# Fitting a minibinder to a globin

Our target is a globin domain-containing protein from Nitrospirota: MPIRDVIASYGRCCVHPAFFDRFYEIFLASDPVIRPMFARTNFAKQKALLREGVSMLLMHLEGKPVGTACLDRIAETHSPKRMNVTARLYELWITSLVKTIKEFDGECTPEVEAEWRRALHAGVHYLMMQGVKAA

We start from this 63-residue minibinder: MTVREEVEKELEVIKEVLGEEAYEANYKEFEKLLKEDDKLEIEDPLEIMGRIFERVHEGGKFI

The two are predicted to dock like this:
């Protein structure tokens, strides 16, 4: 089951306290547009939200309704009326997250990486479709 | 099951996946909702979970 390989990979990443610190290093450096979005961010809280949000995205893809319910709230806050997170921003986010996963998961084969990208694009597609409905 | 019992079941999933600290933070927000919203017991339990999630994170950005 490809989603199980992704969930296992995520578990291996999350045992490293530095994983989410490194993600934000990569993400903030990925494009000049990103850093200003986080100018007033409490990163301790932000890292917790990212960890839990990725967990909810994976639960959603696994078919767990609680994951879907939480993603619906994320979609609303990221919608055009609110934060207006665009496809370009999500692509930078996906790319940065996959780079970080490859640094921390010693078992991240090219196949596991491909499954991660599929999962993240599917979750982002859901978020963007739900964000349009919320608008 | 009652709406409360269904939400508590989902909070156990949060505990199992995210750990005790996340469980306690979510349960605290659930308790606040129970006091604030006298119609919570007729709401969809999954909508309640989404409301709890939003409150725990104070509407922060996922990315």
């Amino acid at each position: 089951m490809p989603i199980r390989d992704v969930i296992a990979s995520y578990g291996r990443c999350c045992v490293h306290p530095a994983f989410f610190d490194r993600f934000y290093e990569i993400f903030l450096a990925s494009d000049p547009v990103i850093r200003p979005m986080f100018a007033r961010t409490n990163f301790a809280k932000q890292k917790a939200l990212l960890r839990e949000g990725v967990s909810m995205l994976l639960m959603h893809l696994e078919g767990k309704p609680v994951g879907t319910a939480c993603l619906d709230r994320i979609a609303e806050t990221h919608s055009p009326k609110r934060m207006n997170v665009t496809a370009r921003l999500y692509e930078l986010w996906i790319t940065s997250l996959v780079k970080t996963i490859k640094e921390f998961d010693g078992e991240c084969t090219p196949e596991v990486e491909a499954e991660w990208r599929r999962a993240l694009h599917a979750g982002v597609h859901y978020l963007m479709m739900q964000g349009v409905k919320a608008a | 099951m009652t709406v409360r019992e269904e939400v508590e079941k989902e909070l156990e999933v949060i505990k199992e996946v995210l750990g005790e600290e996340a469980y306690e933070a979510n349960y605290k927000e659930f308790e606040k909702l129970l006091k604030e919203d006298d119609k919570l017991e007729i709401e969809d339990p999954l909508e309640i979970m989404g409301r709890i999630f939003e409150r725990v994170h104070e509407g922060g950005k996922f990315i």

The site is largely helical, with nonpolar target residues such as Leu49, Met56, Val66 and Ile74 alongside the charged Glu52 and Arg73. The binder meets it with helices 1 and 3, while its tail reaches toward target His78 and Trp93. All the structures and binding changes we discuss are computed predictions, not experimental observations.

We compare each variant with the reference, the best design so far, and its edits carry forward only if it takes that place.

## Helices 2 and 3

We begin with Ala25Arg in helix 2, where the alanine has no lasting contact with the target. This variant is predicted to bind better and becomes the reference. Arg25 forms a salt bridge with target Glu52, so the gain probably comes from reaching a charge that alanine cannot.

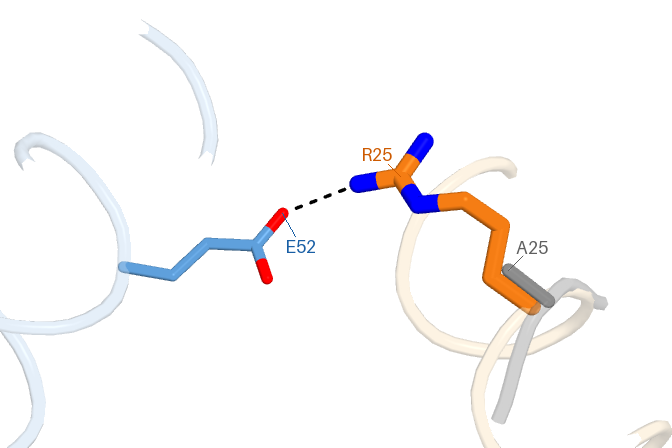
Ala25Arg beside target Glu52, with the old side chain gray, the new one orange and the target blue. Throughout, dashed lines are the polar contacts of just the one model drawn; the description keeps to bonds found in a majority of the models.

Next is Phe53Pro/Glu54Asp in helix 3. The phenylalanine rests against target Met56, Cys70 and Ile74, and the glutamate pairs with target Arg73. These edits are predicted to diminish binding sharply, leaving no reliable bound arrangement. Proline may both disrupt the helix and vacate a nonpolar patch, though we cannot separate the two edits.

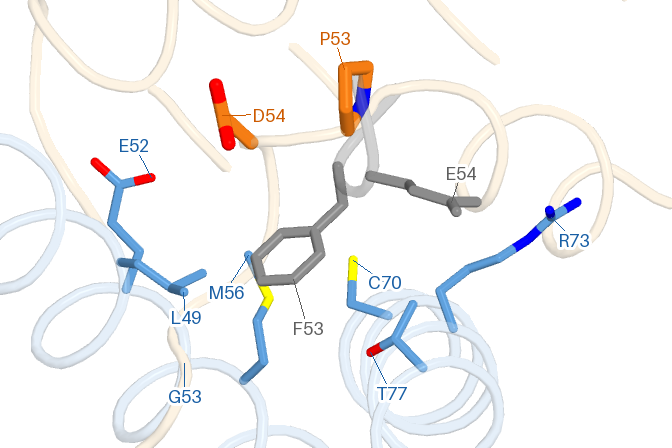
Phe53Pro/Glu54Asp laid onto the earlier pose, near target Met56, Cys70 and Arg73.

## Helix 1 and the tail

In Val17Asn/Phe62Tyr, we replace a helix 1 valine touching target Met59 and a tail ring sitting among target Ile74, His78, Trp93 and Leu127. The pair is predicted to boost binding, and both edits join the reference. Asn17 still touches Met59, while Tyr62 gains target Leu49 and leaves Val54, Trp93 and Leu127. These contacts do not readily explain the gain or tell us which edit supplies it.

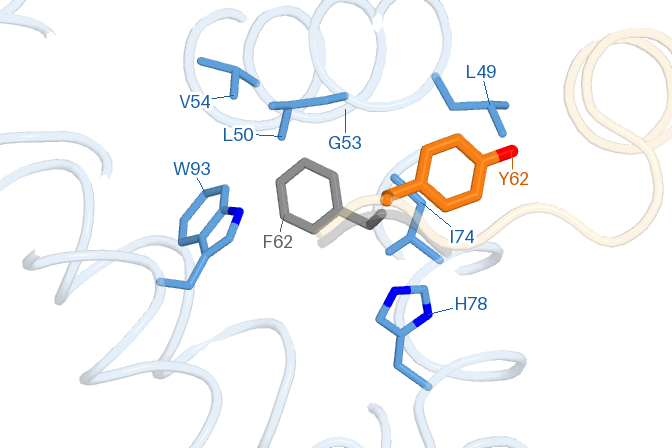
Phe62Tyr among target Leu49, Ile74, His78 and Trp93.

Now take Ile14Val/Glu47Asp/Tyr62Trp. Ile14 grazes target Met56 and Val66, Glu47 forms a salt bridge with target Arg73, and Tyr62 lies against target Leu49, Ile74 and His78. The variant is predicted to bind worse. Trp62 reaches target Trp93 and Leu127, but the shorter Asp47 loses the salt bridge, which may outweigh that extra packing.

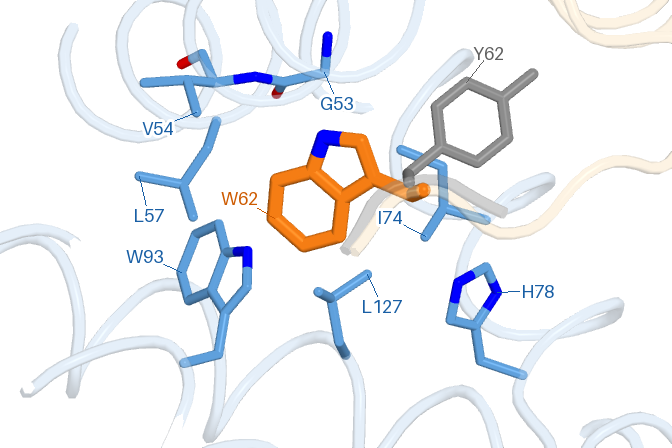
Tyr62Trp among target Ile74, His78, Trp93 and Leu127.

## Around target Val66 and Arg73

Gly50Ala adds a methyl group where helix 3 just brushes target Ala69 and Arg73. It is predicted to diminish binding, although alanine now sits against both. Perhaps the helices are already so close that the methyl crowds them.

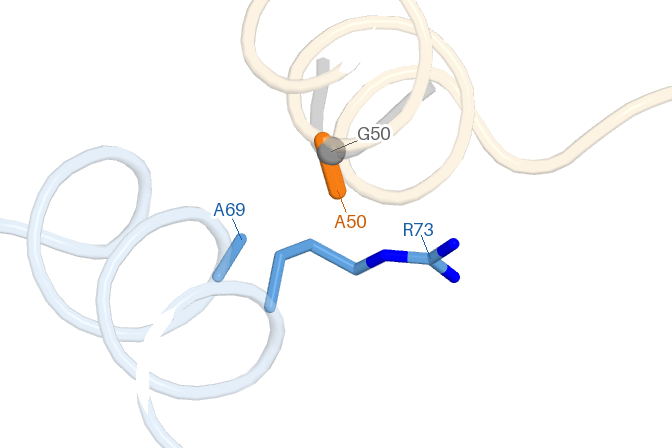
Gly50Ala opposite target Ala69 and Arg73.

What about Val13Glu, in helix 1, where the valine meets target Val66? Here the design is predicted to bind worse. Glu13 gains a salt bridge with target Lys64 and gives up Val66, which suggests that this charge pair does not repay the lost nonpolar contact.

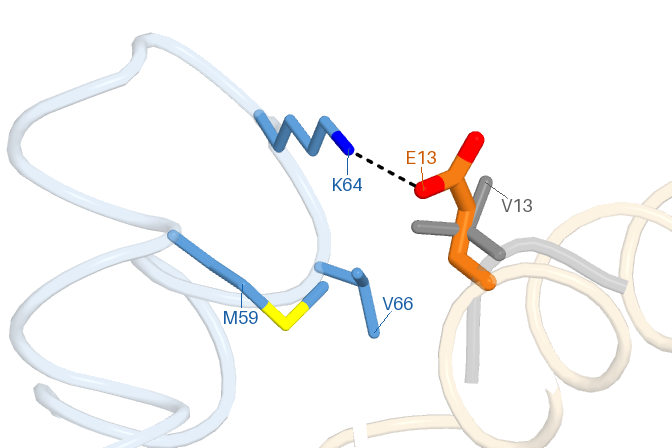
Val13Glu near target Met59, Lys64 and Val66.

Arg51His replaces a helix 3 arginine that only skims target Arg73. The edit is predicted to diminish binding. His51 finds no steady partner, and binder Glu47 loses its salt bridge to Arg73, so the cost may be indirect.

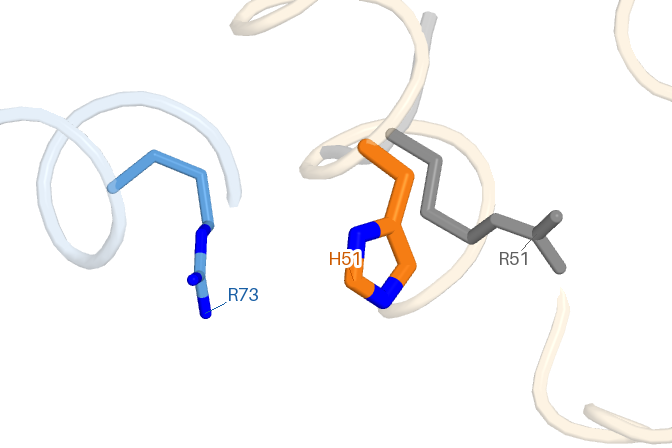
Arg51His near target Arg73.

## Across the helical face and into the tail

Leu18Gln/Glu47His/Met49Leu alters a leucine against target Glu52 and Ser55, a glutamate paired with target Arg73, and a methionine on target Val66. It is predicted to bind far worse, and the binder cannot be placed with confidence. Losing a salt bridge and nonpolar surface together is a plausible cause.

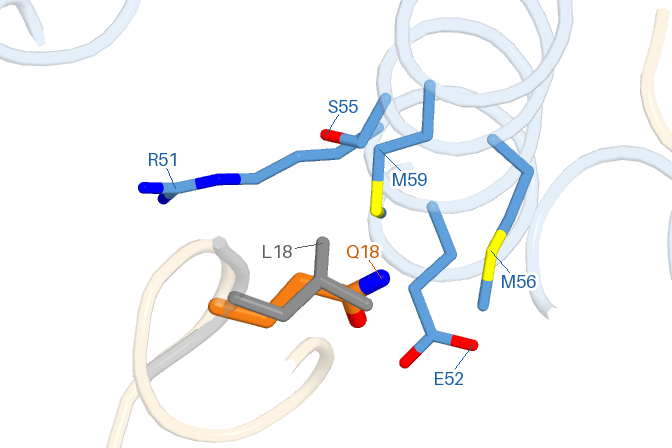
Leu18Gln near target Glu52, Ser55 and Met59.

We move to Leu46Ile/His57Arg, both in helix 3. Leu46 touches target Pro65, while His57 leans on target Leu49 and hydrogen-bonds to Glu52. The combination is predicted to diminish binding greatly, with no dependable pose. Arginine may not fit where the compact ring does, or isoleucine's branching may disturb the helix.

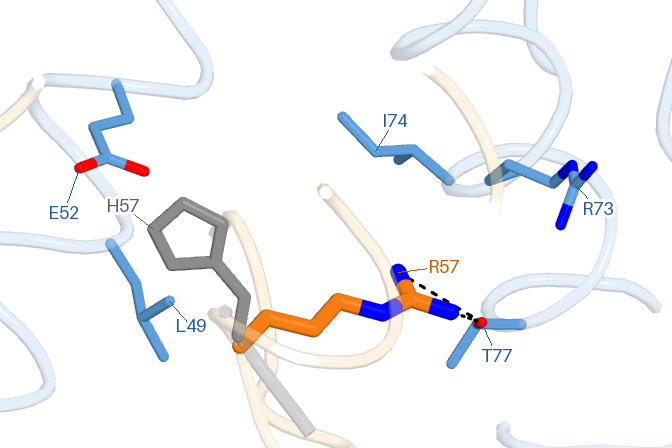
His57Arg near target Leu49, Glu52 and Arg73.

With Leu18Trp/Arg51Glu/Lys61Asn, we change the leucine on target Glu52 and Ser55, the arginine beside target Arg73, and a tail lysine lying along target Phe38 and Met83. This variant is predicted to bind much worse. Its placement is uncertain, so crowding by tryptophan is only one possible reason.

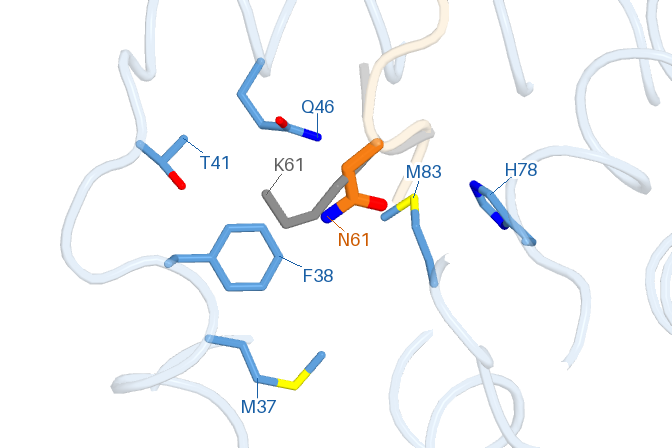
Lys61Asn near target Phe38, Gln46 and Met83.

Met49Phe/Lys61Ile/Tyr62Lys involves that same lysine, the methionine on target Val66, and the tyrosine against target Ile74 and His78. Together the edits are predicted to diminish binding severely, and no convincing complex emerges. A charge in the tyrosine's largely nonpolar surroundings is likely part of the cost.

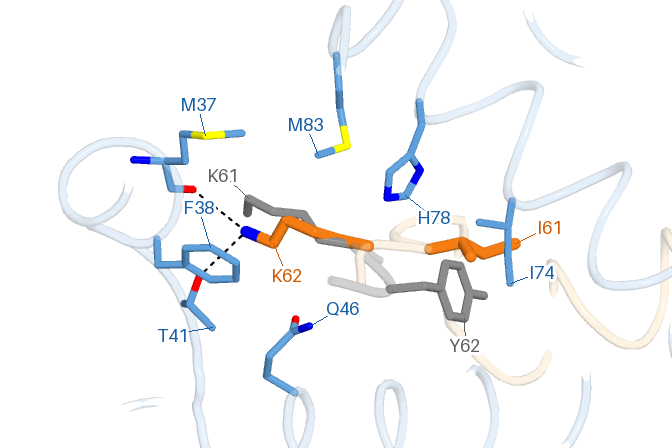
Lys61Ile/Tyr62Lys near target Phe38, Ile74, His78 and Met83.

Consider Asn17Gln/Leu18Gln/Leu46Thr. Asn17 touches target Met59, Leu18 meets target Glu52 and Ser55, and Leu46 covers target Pro65. The result is predicted to bind far worse, without a trustworthy pose. Making both leucines polar may weaken packing at the interface or within the binder.

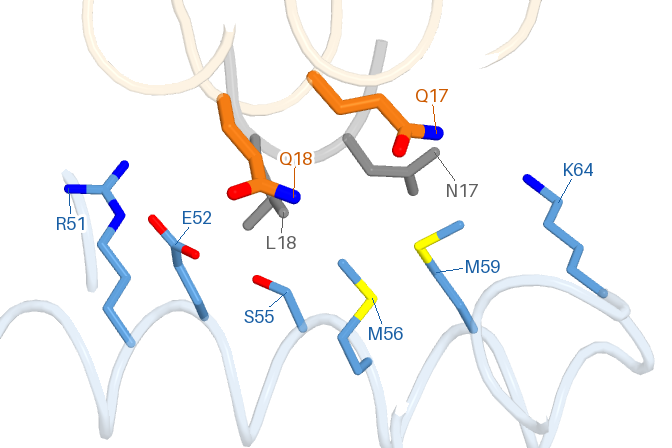
Asn17Gln/Leu18Gln near target Glu52, Ser55, Met59 and Lys64.

Met49Gln/Glu54Leu/Tyr62Leu replaces the binder's partners for target Val66, Arg73 and His78, respectively. These edits are predicted to diminish binding steeply. We have no reliable contacts to inspect, but giving up a nonpolar side chain, a salt bridge and an aromatic ring at once could account for it.

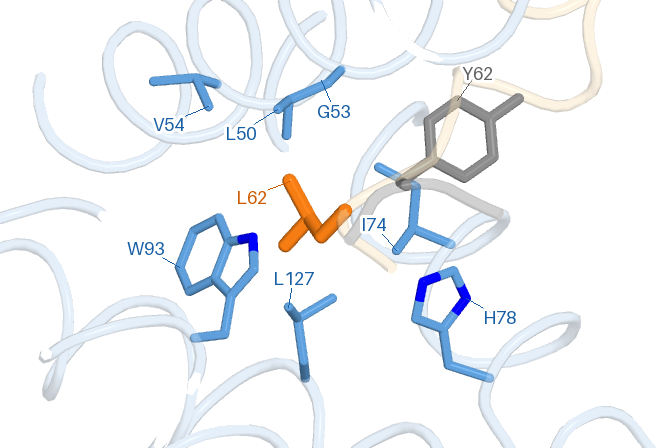
Tyr62Leu among target Ile74, His78 and Trp93.

## Around target Glu52 and Met56

In Ile14Tyr/Glu54Asp, the original isoleucine lightly touches target Met56 and Val66, and the glutamate pairs with target Arg73. The variant is predicted to bind much worse. Yet Tyr14 packs against target Met56, Val66 and Cys70, and Asp54 keeps the salt bridge, so the contacts leave this loss unexplained.

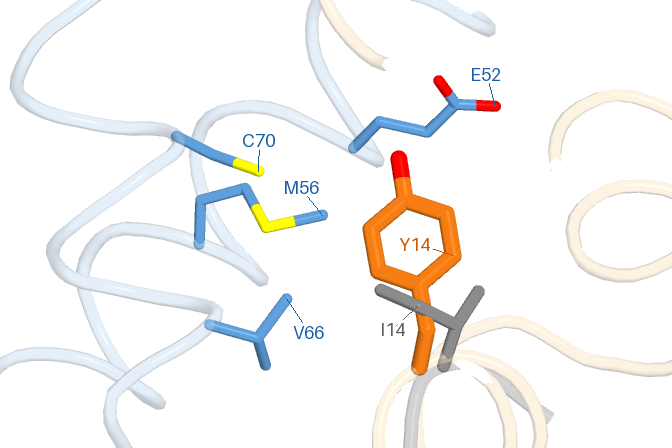
Ile14Tyr near target Met56, Val66 and Cys70.

Ala22Asn changes a helix 2 residue at the fringe of target Glu52. This design is predicted to bind worse. Asparagine makes the same marginal contact, and the interface offers no clear reason.

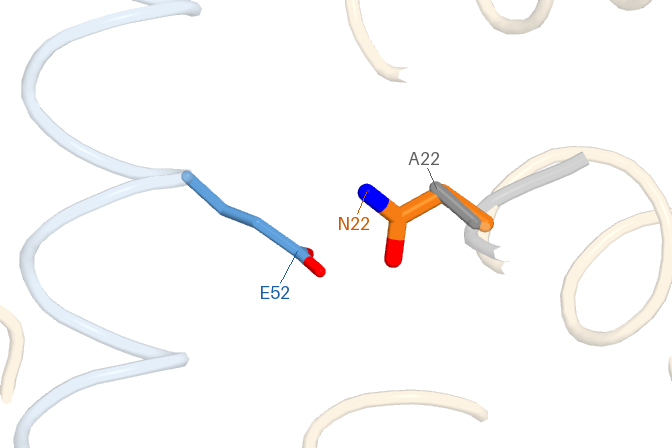
Ala22Asn beside target Glu52.

Leu18Ile/Gly50Ala/Tyr62Phe revisits the leucine on target Glu52 and Ser55, the glycine near target Ala69 and Arg73, and the tyrosine by target His78. Predicted binding is essentially unchanged, so the reference stays. Ile18 adds target Met59 and a backbone hydrogen bond to target Arg51, Ala50 meets Ala69 and Arg73, and Phe62 regains target Trp93 and Leu127. Since Gly50Ala alone is unfavorable, the other edits may jointly offset it.

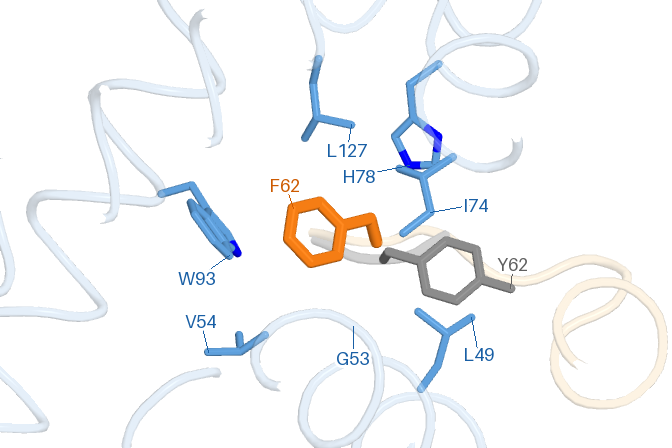
Tyr62Phe among target Ile74, His78, Trp93 and Leu127.

Now Glu6Lys/Asn26Phe/Gly60Ala. Neither Glu6 in helix 1 nor Asn26 in helix 2 has a steady target partner, and Gly60 in the tail only grazes target Leu49, His78 and Met83. This variant is predicted to bind far better and becomes the reference. Phe26 settles on target Met56 and Ala60 on target Lys45 and Leu49, while Lys6 stays out of contact. Binder Asn17 gains a hydrogen bond to target Lys64, and the tail shifts, with Tyr62 losing its backbone bond to target His78. Added nonpolar packing is a likely reason for the gain, but no single edit can claim it.

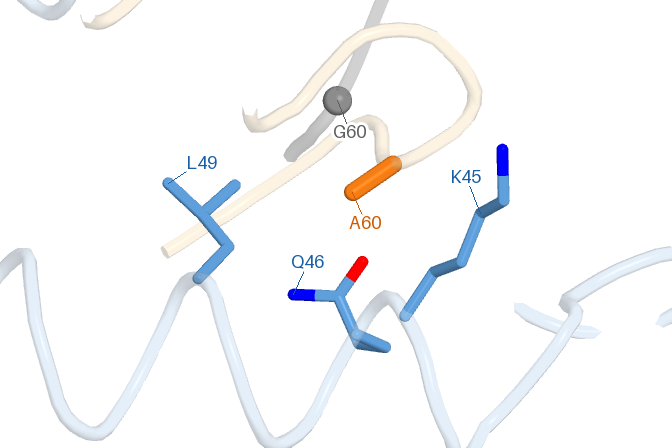
Gly60Ala near target Lys45, Gln46 and Leu49.

Arg25Lys/Met49Glu/His57Tyr changes the methionine on target Val66 and two partners of target Glu52, the salt-bridged arginine and the hydrogen-bonded histidine. It is predicted to diminish binding drastically, leaving no credible pose. Disturbing both polar contacts while putting a charge against a valine may be responsible.

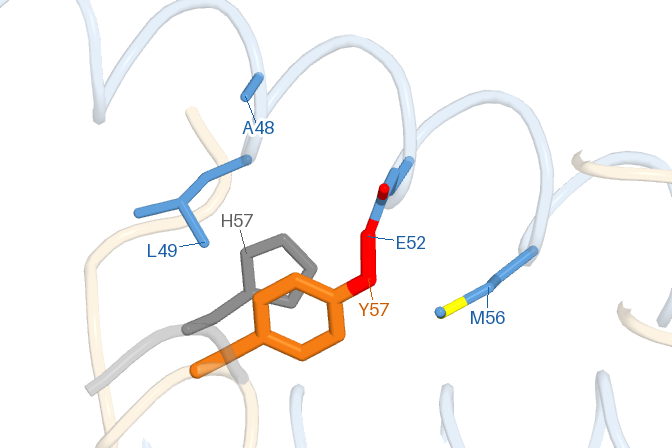
His57Tyr near target Ala48, Leu49 and Glu52.

## The whole interface

The best design overall carries Glu6Lys/Val17Asn/Ala25Arg/Asn26Phe/Gly60Ala/Phe62Tyr. It has a confidently modelled interface and is predicted to bind far better than the start.

Its sequence is: MTVREKVEKELEVIKENLGEEAYERFYKEFEKLLKEDDKLEIEDPLEIMGRIFERVHEGAKYI

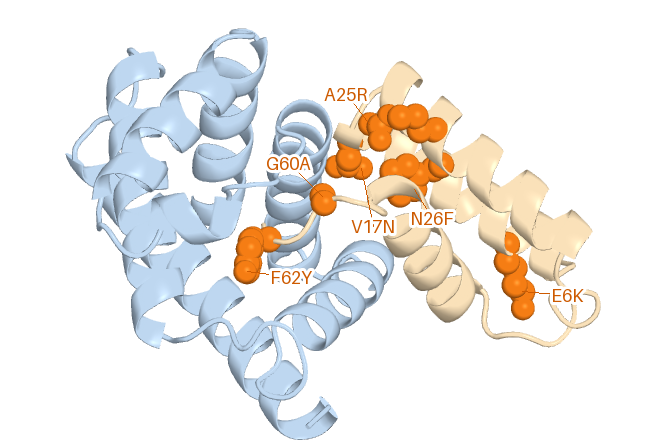
The final complex, with the target pale blue, the binder pale orange and side chains that differ from the start as orange spheres.

So what does this target want? The predictions favor a nonpolar center, with binder Phe26 and Phe53 on target Met56, Val13 and Met49 on target Val66, Leu46 on target Pro65, and an aliphatic side chain at binder position 18. Around it they favor complementary polar groups: binder Arg25 and His57 for target Glu52, and glutamates at binder positions 47 and 54 for target Arg73.

In the tail, the favored combination is a small Ala60, an aromatic Tyr62 and a nonpolar Ile63. Their placement can shift: in the best design, Tyr62 lies against target Met37, Phe38, Met83 and Val85, while Ile63 occupies the space by target Ile74, His78 and Trp93.

The predictions argue against the single edits Val13Glu, Ala22Asn, Gly50Ala and Arg51His. Less directly, because these edits come in combinations, they also discourage proline in helix 3, shortening the glutamates that face target Arg73, polar side chains at binder positions 18 and 49, and a positive charge at binder position 62.